# Designing a nanobody against an archaeal DUF47 protein

The target is a DUF47 family protein from Candidatus Bathyarchaeota archaeon.

Target sequence: MMQQAQKFMIDITNFLPQDNLIEKYESYIDNRISHLNSLLVGTEEYLKTLIRKGEASRVPQVLESQMKEIKQYVAETYLKIGNIKEYMDYLEYKERDTIIPLVDKTLSKWDEAISKLDENLAKLSSMF

Starting nanobody, numbered sequentially along the chain: EVQLVESGGGLVQAGGSLRLSCVASGIDIEDSSLAWYRQPPGNERDWVATISSSRIQYADSVKGRFTVSRDNAKNTLYLQMNSLEPEDTATYYCWDFPNGIWGQGTLVTVSS

Here is the predicted structure of the unmutated complex.
């Protein structure tokens, strides 16, 4: 747990100046949200292509596989967000009073994106 | 069997450009959703861009600098990389959306 959070913080800081840590964290979460949307769109478009090509029999297995990968991506992102908070607390990082509220704000943003994802996955499943 | 082969990586100075290629076999790129990922040295693989039948989506860090395209006749996916920065140094992979077929990767090194 702490080793993964330490590696993640090292990964982010590899491209620092120190002054940019907050911006890199915000960019990281925004990028994860955009990536999640791209997985959903890519899945929907691919399933529609299978149907158009007369390969509809493949849709249930492909949908199930892609939902599993999306859910795993979501779980991994929550773990990383949680590890960042624990790592900041552990090291008493210089700007932690600024960073922890930012992490909480972006976790709320991520939770909103996940709530929308659940709705979209349910809709996608009902279409097929 | 599906196979993806990346090429076009190399050493380039900051501000420079490169075009990566991903040649596919066993699938029709026109009918696929595909993505580019990159793995910086010592770091995890990061999403770069996705192309589907109706949309192209980019990571914020590359938006405006990188462009994805397809050549259906050559069954090839491209990544045009402009205004390269040292932070773009990574092994770049293409990825077949249905179920995670990866290529071997092509190394891009951007020197300052």
């Amino acid at each position: 747990m702490m080793q993964q959070a330490q590696k993640f913080m090292i990964d982010i800081t590899n491209f620092l100046p120190q002054d940019n840590l907050i911006e890199k964290y915000e960019s990281y979460i925004d990028n994860r949200i955009s990536h999640l949307n791209s997985l959903l769109v890519g899945t929907e478009e691919y399933l529609k292509t299978l149907i158009r090509k007369g390969e509809a029999s493949r849709v249930p297995q492909v949908l199930e596989s892609q939902m599993k990968e999306i859910k795993q991506y979501v779980a991994e992102t929550y773990l990383k967000i949680g590890n960042i908070k624990e790592y900041m607390d552990y090291l008493e990082y210089k700007e932690r009073d600024t960073i922890i509220p930012l992490v909480d704000k972006t976790l709320s943003k991520w939770d909103e994106a996940i709530s929308k994802l659940d709705e979209n996955l349910a809709k996608l499943s009902s279409m097929f | 069997e599906v196979q993806l082969v990346e090429s076009g990586g190399g050493l380039v100075q900051a501000g420079g450009s490169l075009r990566l290629s991903c040649v596919a076999s066993g699938i029709d790129i026109e009918d696929s959703s595909l993505a580019w990922y990159r793995q910086p040295p010592g770091n995890e693989r990061d999403w770069v861009a996705t192309i589907s039948s109706s949309r192209i989506q980019y990571a914020d860090s590359v938006k405006g600098r990188f462009t994805v395209s397809r050549d259906n006749a050559k069954n090839t996916l491209y990544l045009q990389m402009n205004s390269l920065e040292p932070e773009d140094t990574a092994t770049y992979y293409c990825w077949d959306f249905p179920n995670g077929i990866w290529g071997q990767g092509t190394l891009v090194t951007v020197s300052s």

All structures and binding effects here are computed predictions that only experiments could confirm.

## Step 1

Q: What does S54F+A59L do to the starting nanobody, the first template?

A: Predicted affinity decreases sharply. In the template, binder S54 in the CDR2 loop hydrogen-bonds to target E45, and binder A59 just grazes target N31. Phenylalanine cannot make that bond, and both mutations add bulk. The variant has no reliable modelled position on the target, so its new contacts are unknown, and the template stays.

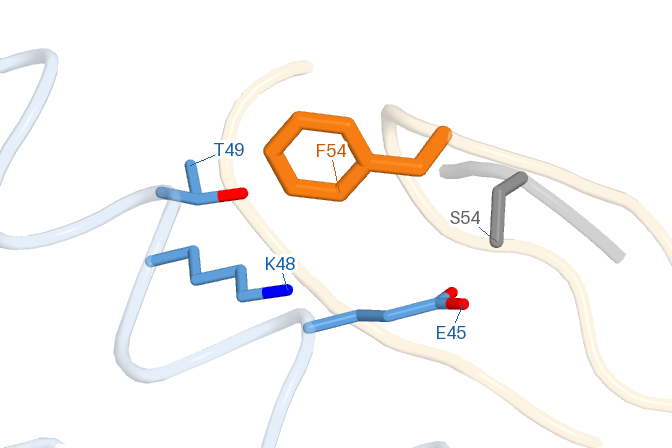
S54F beside target E45, K48 and T49, with the old side chain in gray, the new one in orange and target residues in blue. Only one of the repeated predictions is pictured each time, with dashes for its possible hydrogen bonds; the text counts only contacts that most of the models share.

## Step 2

Q: How does the CDR1 pair D28H+S33D fare?

A: It is computed to be strongly unfavorable and is dropped. Binder D28 has no lasting contact with the target, whereas binder S33 lies against target G42 and hydrogen-bonds to its backbone. The variant's placement is uncertain, but aspartate at 33 would probably press a negative charge against the helix, close to the acidic target E45.

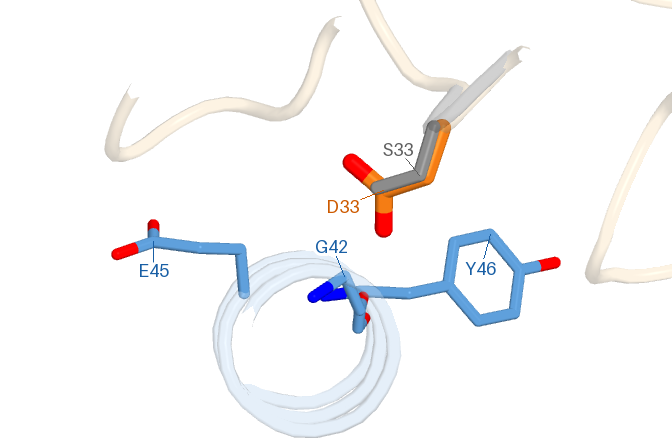
S33D overlaid on the template's pose, near target G42, E45 and Y46.

## Step 3

Q: What follows from T50I+F97E?

A: A large predicted loss follows, and neither mutation is kept. Binder T50 in CDR2 hydrogen-bonds to target S38, and binder F97 in CDR3 rests against target L39, G42, T43 and Q66. No dependable complex emerges for the variant. Isoleucine lacks the bonding hydroxyl, and glutamate would be costly to bury in place of an aromatic ring, so either could be responsible.

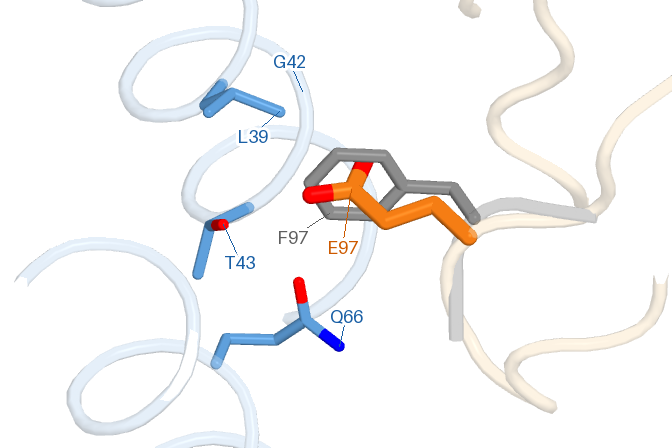
F97E superimposed on the template's pose, with target L39, G42, T43 and Q66.

## Step 4

Q: What is the effect of two aliphatic replacements, D31L+F97V?

A: They are predicted to weaken binding greatly, leaving the template unchanged. Binder D31 in CDR1 lies against target T49 and forms salt bridges with target R52 and K53, which leucine cannot do. Valine keeps binder position 97 hydrophobic but probably covers less of the surface around target L39. Both explanations rest on the old contacts, since the variant cannot be placed reliably.

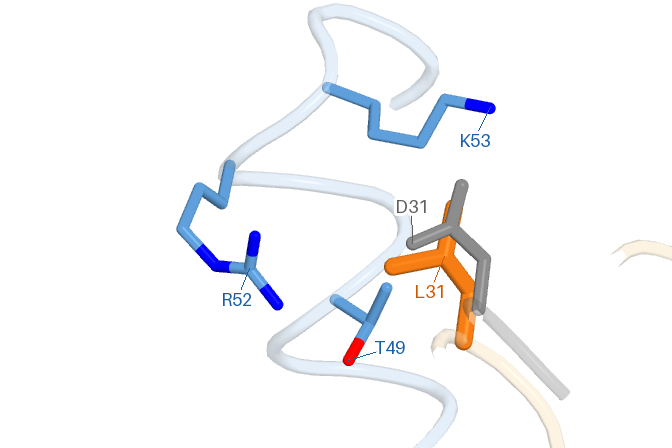
D31L with target T49, R52 and K53.

## Step 5

Q: How does CDR2 respond to T50Y+S52E?

A: Predicted affinity decreases steeply, so the pair is discarded. Binder T50 and S52 are small residues that fit against target S38 and E45, respectively. The new geometry is unresolved, but tyrosine may be too large for its site, and glutamate would bring a negative charge toward target E45.

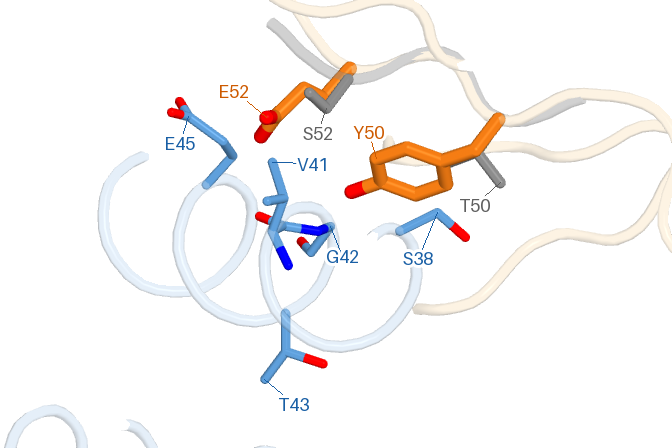
T50Y+S52E laid over the template's pose, with target S38, V41, G42, T43 and E45.

## Step 6

Q: What about S52V+I56T in the same loop?

A: This pair is computed to be unfavorable and is not retained. Binder S52 touches target E45, while binder I56 makes no consistent contact. With no trustworthy placement for the variant, the cause is open: branched, nonpolar valine may suit the site less well than serine, or threonine may alter the loop's support.

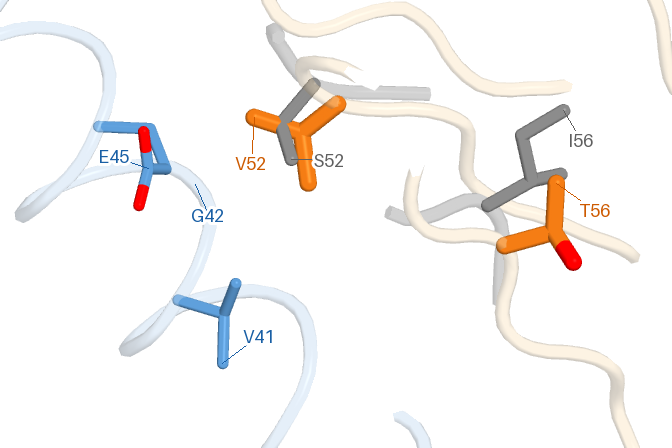
S52V+I56T shown with target V41, G42 and E45.

## Step 7

Q: What happens with S32K+S53G?

A: Predicted affinity increases, and this variant becomes the template. Binder S32 in CDR1 has no stable partner, but the longer lysine reaches target Y46, whose ring offers a good surface for its hydrocarbon stem.

In CDR2, glycine gives up the hydrogen bond from binder S53 to target E45, and binder S54 loses its bond to that residue too. In exchange, binder R55 forms salt bridges with target E44 and E45, perhaps because glycine lets the loop adjust. The gain could come from either loop or both.

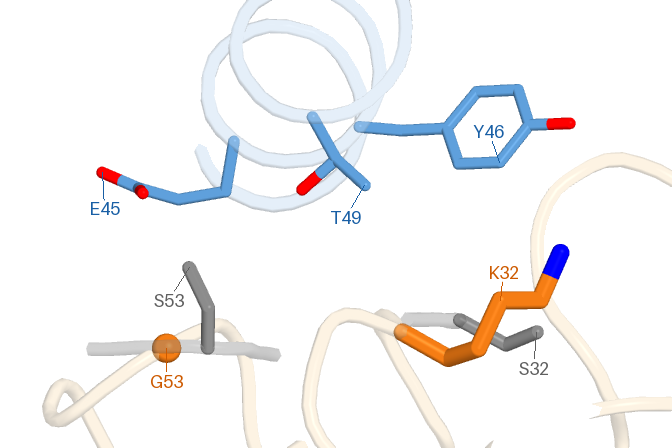
S32K+S53G with target E45, Y46 and T49.

## Step 8

Q: How does K32S+Q57F compare with the new template?

A: It gives a large predicted loss and is set aside. Returning binder position 32 to serine removes its contact with target Y46. In CDR2, binder F57 keeps glutamine's contact with target S38 and adds target V41, but binder R55 loses both salt bridges. The added hydrophobic contact apparently cannot offset what disappears.

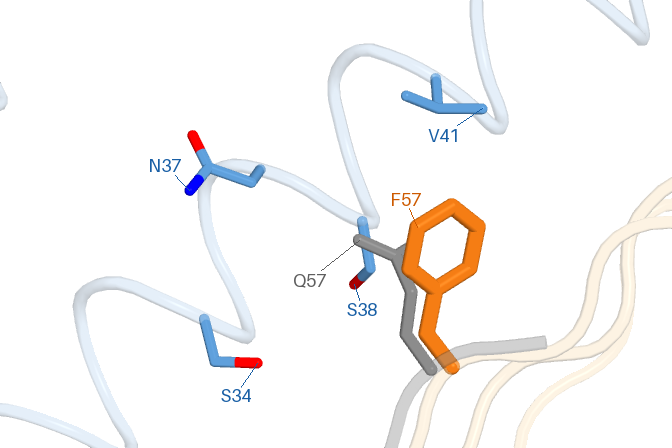
Q57F alongside target S34, N37, S38 and V41.

## Step 9

Q: And if the pairing is R55S+Q57F?

A: Binding is predicted to weaken, so the template stands. Binder S55 cannot form arginine's salt bridges and only brushes target V41. Binder F57 spreads over target N37, S38 and V41, while other contacts lapse, including that of binder W47 with target S38. Q57F is common to this loss and the previous one, which casts doubt on the ring, but both variants also lose the salt bridges.

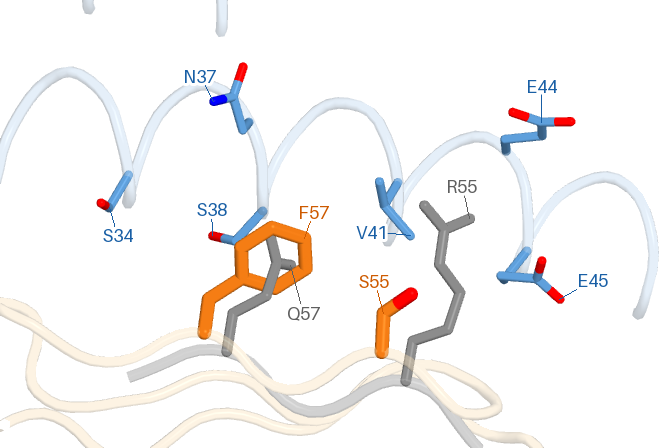
R55S+Q57F with target S34, N37, S38, V41, E44 and E45.

## Step 10

Q: What does D31V+W95Y bring?

A: It is computed to be highly unfavorable and is not carried forward. Binder V31 still touches target T49 but loses aspartate's salt bridges to target R52 and K53, a plausible cost. In CDR3, binder W95 has no steady contact, and tyrosine there only skims target E69. Binder F97 also slips off target T43, so the tryptophan may help shape the loop.

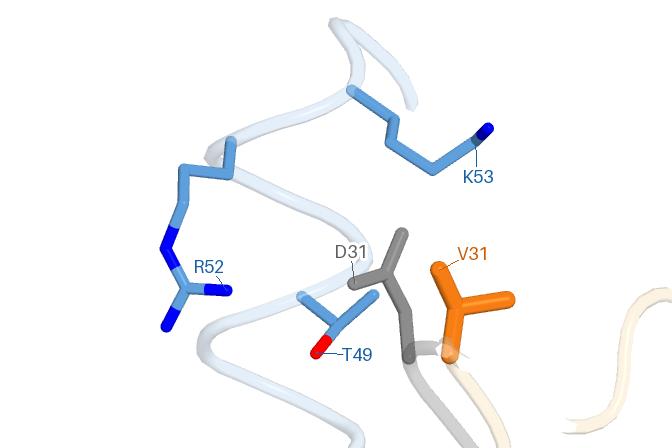
D31V next to target T49, R52 and K53.

## Step 11

Q: How does S52L+P98G affect the design?

A: Predicted affinity decreases greatly, and the template is unchanged. Binder S52 sits against target V41 and E45, and binder P98 in CDR3 against target Y46 and Q66. The variant settles into no convincing arrangement. Leucine may crowd the first site, while glycine removes proline's contact surface and probably loosens the loop.

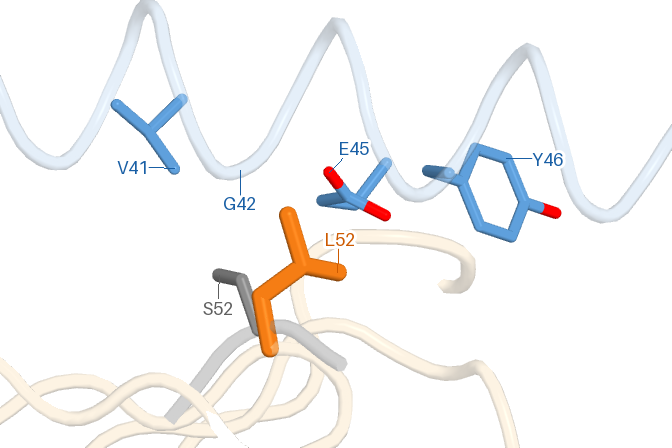
S52L overlaid on the template's pose, among target V41, G42, E45 and Y46.

## Step 12

Q: What is the result of D31F+T50I?

A: The result is a large predicted loss, and both mutations are dropped. Binder D31 pairs with target R52 and K53, and binder T50 touches target S38. The new contacts cannot be assigned with confidence. Each mutation makes a polar site hydrophobic, echoing steps 3, 4 and 10, which suggests that nonpolar surface is a poor substitute at these positions.

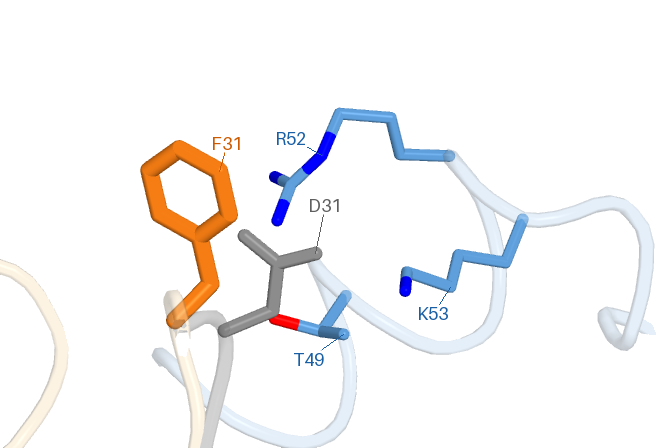
D31F superimposed on the template's pose, by target T49, R52 and K53.

## Step 13

Q: Where does S33M+R55S lead?

A: It is predicted to strengthen binding greatly and becomes the template. Serine at binder position 33 contacts only target G42, whereas methionine extends across target L39, G42, T43 and Y46. Glycine leaves a hollow on a helix surface, which a flexible, nonpolar side chain is well suited to fill. New hydrogen bonds also join binder K32 to target Y46 and binder S52 to the backbone of target G42.

Binder S55 gives up the salt bridges to target E44 and E45. Since R55S is also part of the loss in step 9, methionine is the likelier source of the gain, although no variant isolates it.

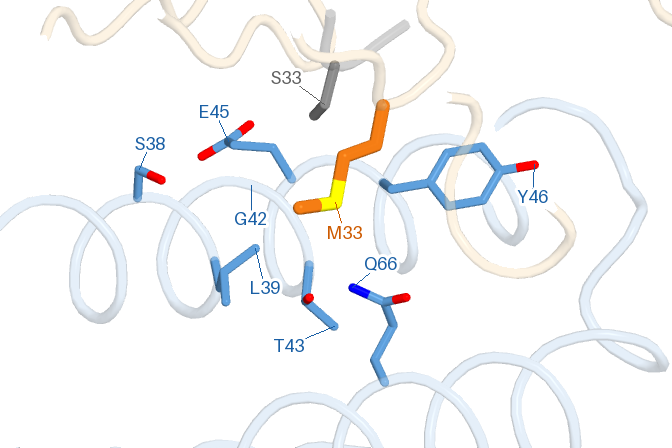
S33M with the surrounding target residues, including L39, G42, T43 and Y46.

## Step 14

Q: What does D31W+A59H do to this template?

A: Predicted affinity decreases, so the pair is left behind. Binder W31 leans on target T49 and K53 but cannot keep aspartate's salt bridge to target R52. Binder H59 turns alanine's faint contact with target N31 into a hydrogen bond. The lost charge pair may be worth more than these additions.

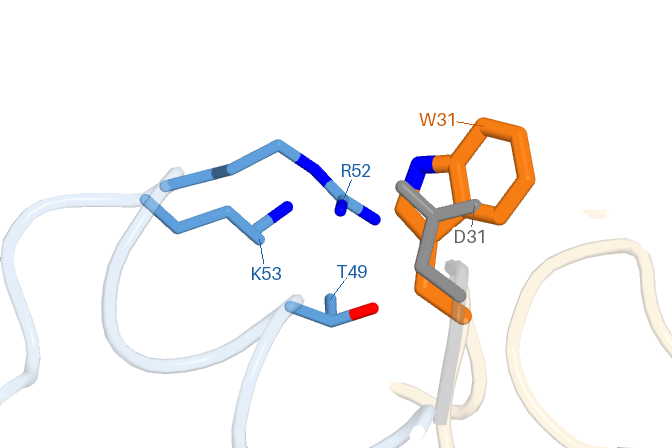
D31W beside target T49, R52 and K53.

## Step 15

Q: How do two glutamines in CDR1, E30Q+M33Q, perform?

A: They are computed to be unfavorable, and the template holds. Binder position 30 loses a backbone hydrogen bond with target K53. Binder Q33 stays on target G42 and hydrogen-bonds to target Q66, but lacks methionine's contacts with target L39, T43 and Y46. The salt bridge from binder D31 to target R52 also goes. Glutamine is close to methionine in size, so nonpolar character may matter at 33, though E30Q could contribute.

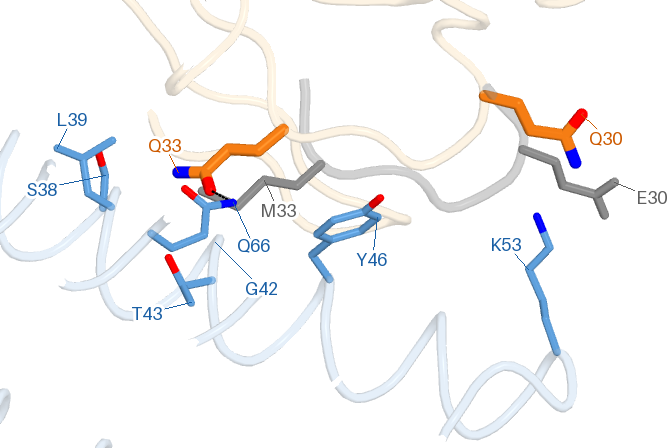
E30Q+M33Q with target residues including L39, G42, Y46, K53 and Q66.

## Step 16

Q: What comes of S52G+P98Y?

A: Binding is predicted to weaken substantially, and neither mutation is adopted. Binder G52 loses serine's hydrogen bonds to target G42 and Y46. Binder P98 fits against target V62, S65 and Q66; tyrosine keeps only V62 of these, while reaching target Y46 and hydrogen-bonding to target R58. Binder K32 loses its bond to target Y46, so the pair may disrupt the network around that ring.

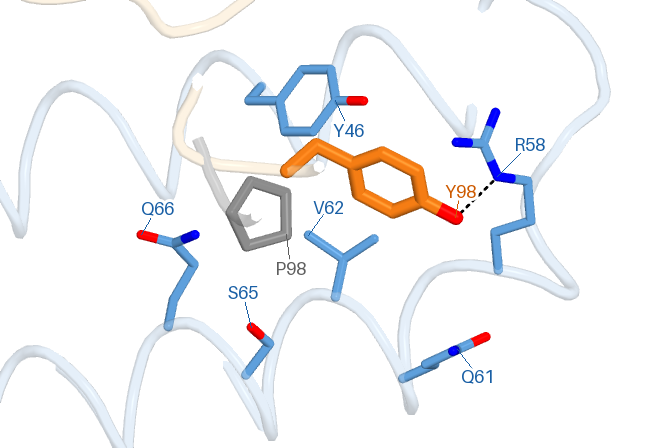
P98Y among target Y46, R58, Q61, V62, S65 and Q66.

## The final design and what the target favors

The best design comes from step 13 and carries S32K+S33M+S53G+R55S, a large predicted gain over the start.

Final sequence: EVQLVESGGGLVQAGGSLRLSCVASGIDIEDKMLAWYRQPPGNERDWVATISGSSIQYADSVKGRFTVSRDNAKNTLYLQMNSLEPEDTATYYCWDFPNGIWGQGTLVTVSS

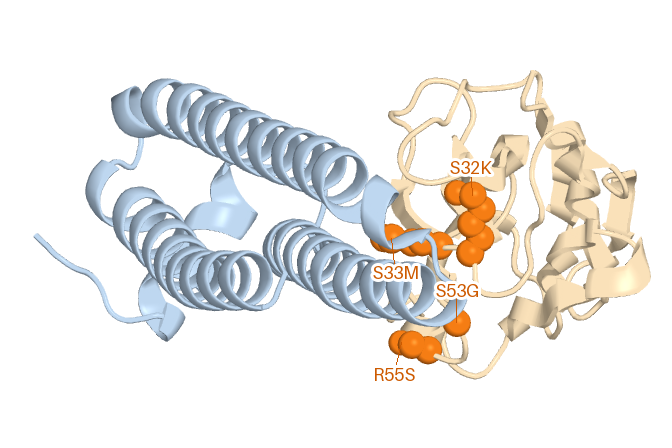
The final complex, with the target in pale blue, the binder in pale orange and side chains that differ from the start as orange spheres.

The predictions favor nonpolar coverage of the helical surface around target L39, G42, T43 and Q66, supplied by a flexible methionine at binder position 33, an aromatic ring at 97 and a compact proline at 98. Around this center they favor polar partners: binder K32 against target Y46, an acidic binder D31 facing target R52, and small hydroxyl-bearing side chains at binder 50 and 52 for target S38 and G42. The binder's framework residues Y37 and W47 also cover target H35, though no step varies them.

Predicted losses accompany hydrophobic residues at binder 31, aspartate or glutamine at 33, larger side chains at 50, phenylalanine at 54 or 57, and every replacement tried at 52, 97 and 98. By contrast, the design can give up the polar bonds from binder positions 53 to 55 to target E45 and still gain predicted affinity. Because all mutations come in pairs, each single-position preference remains an inference.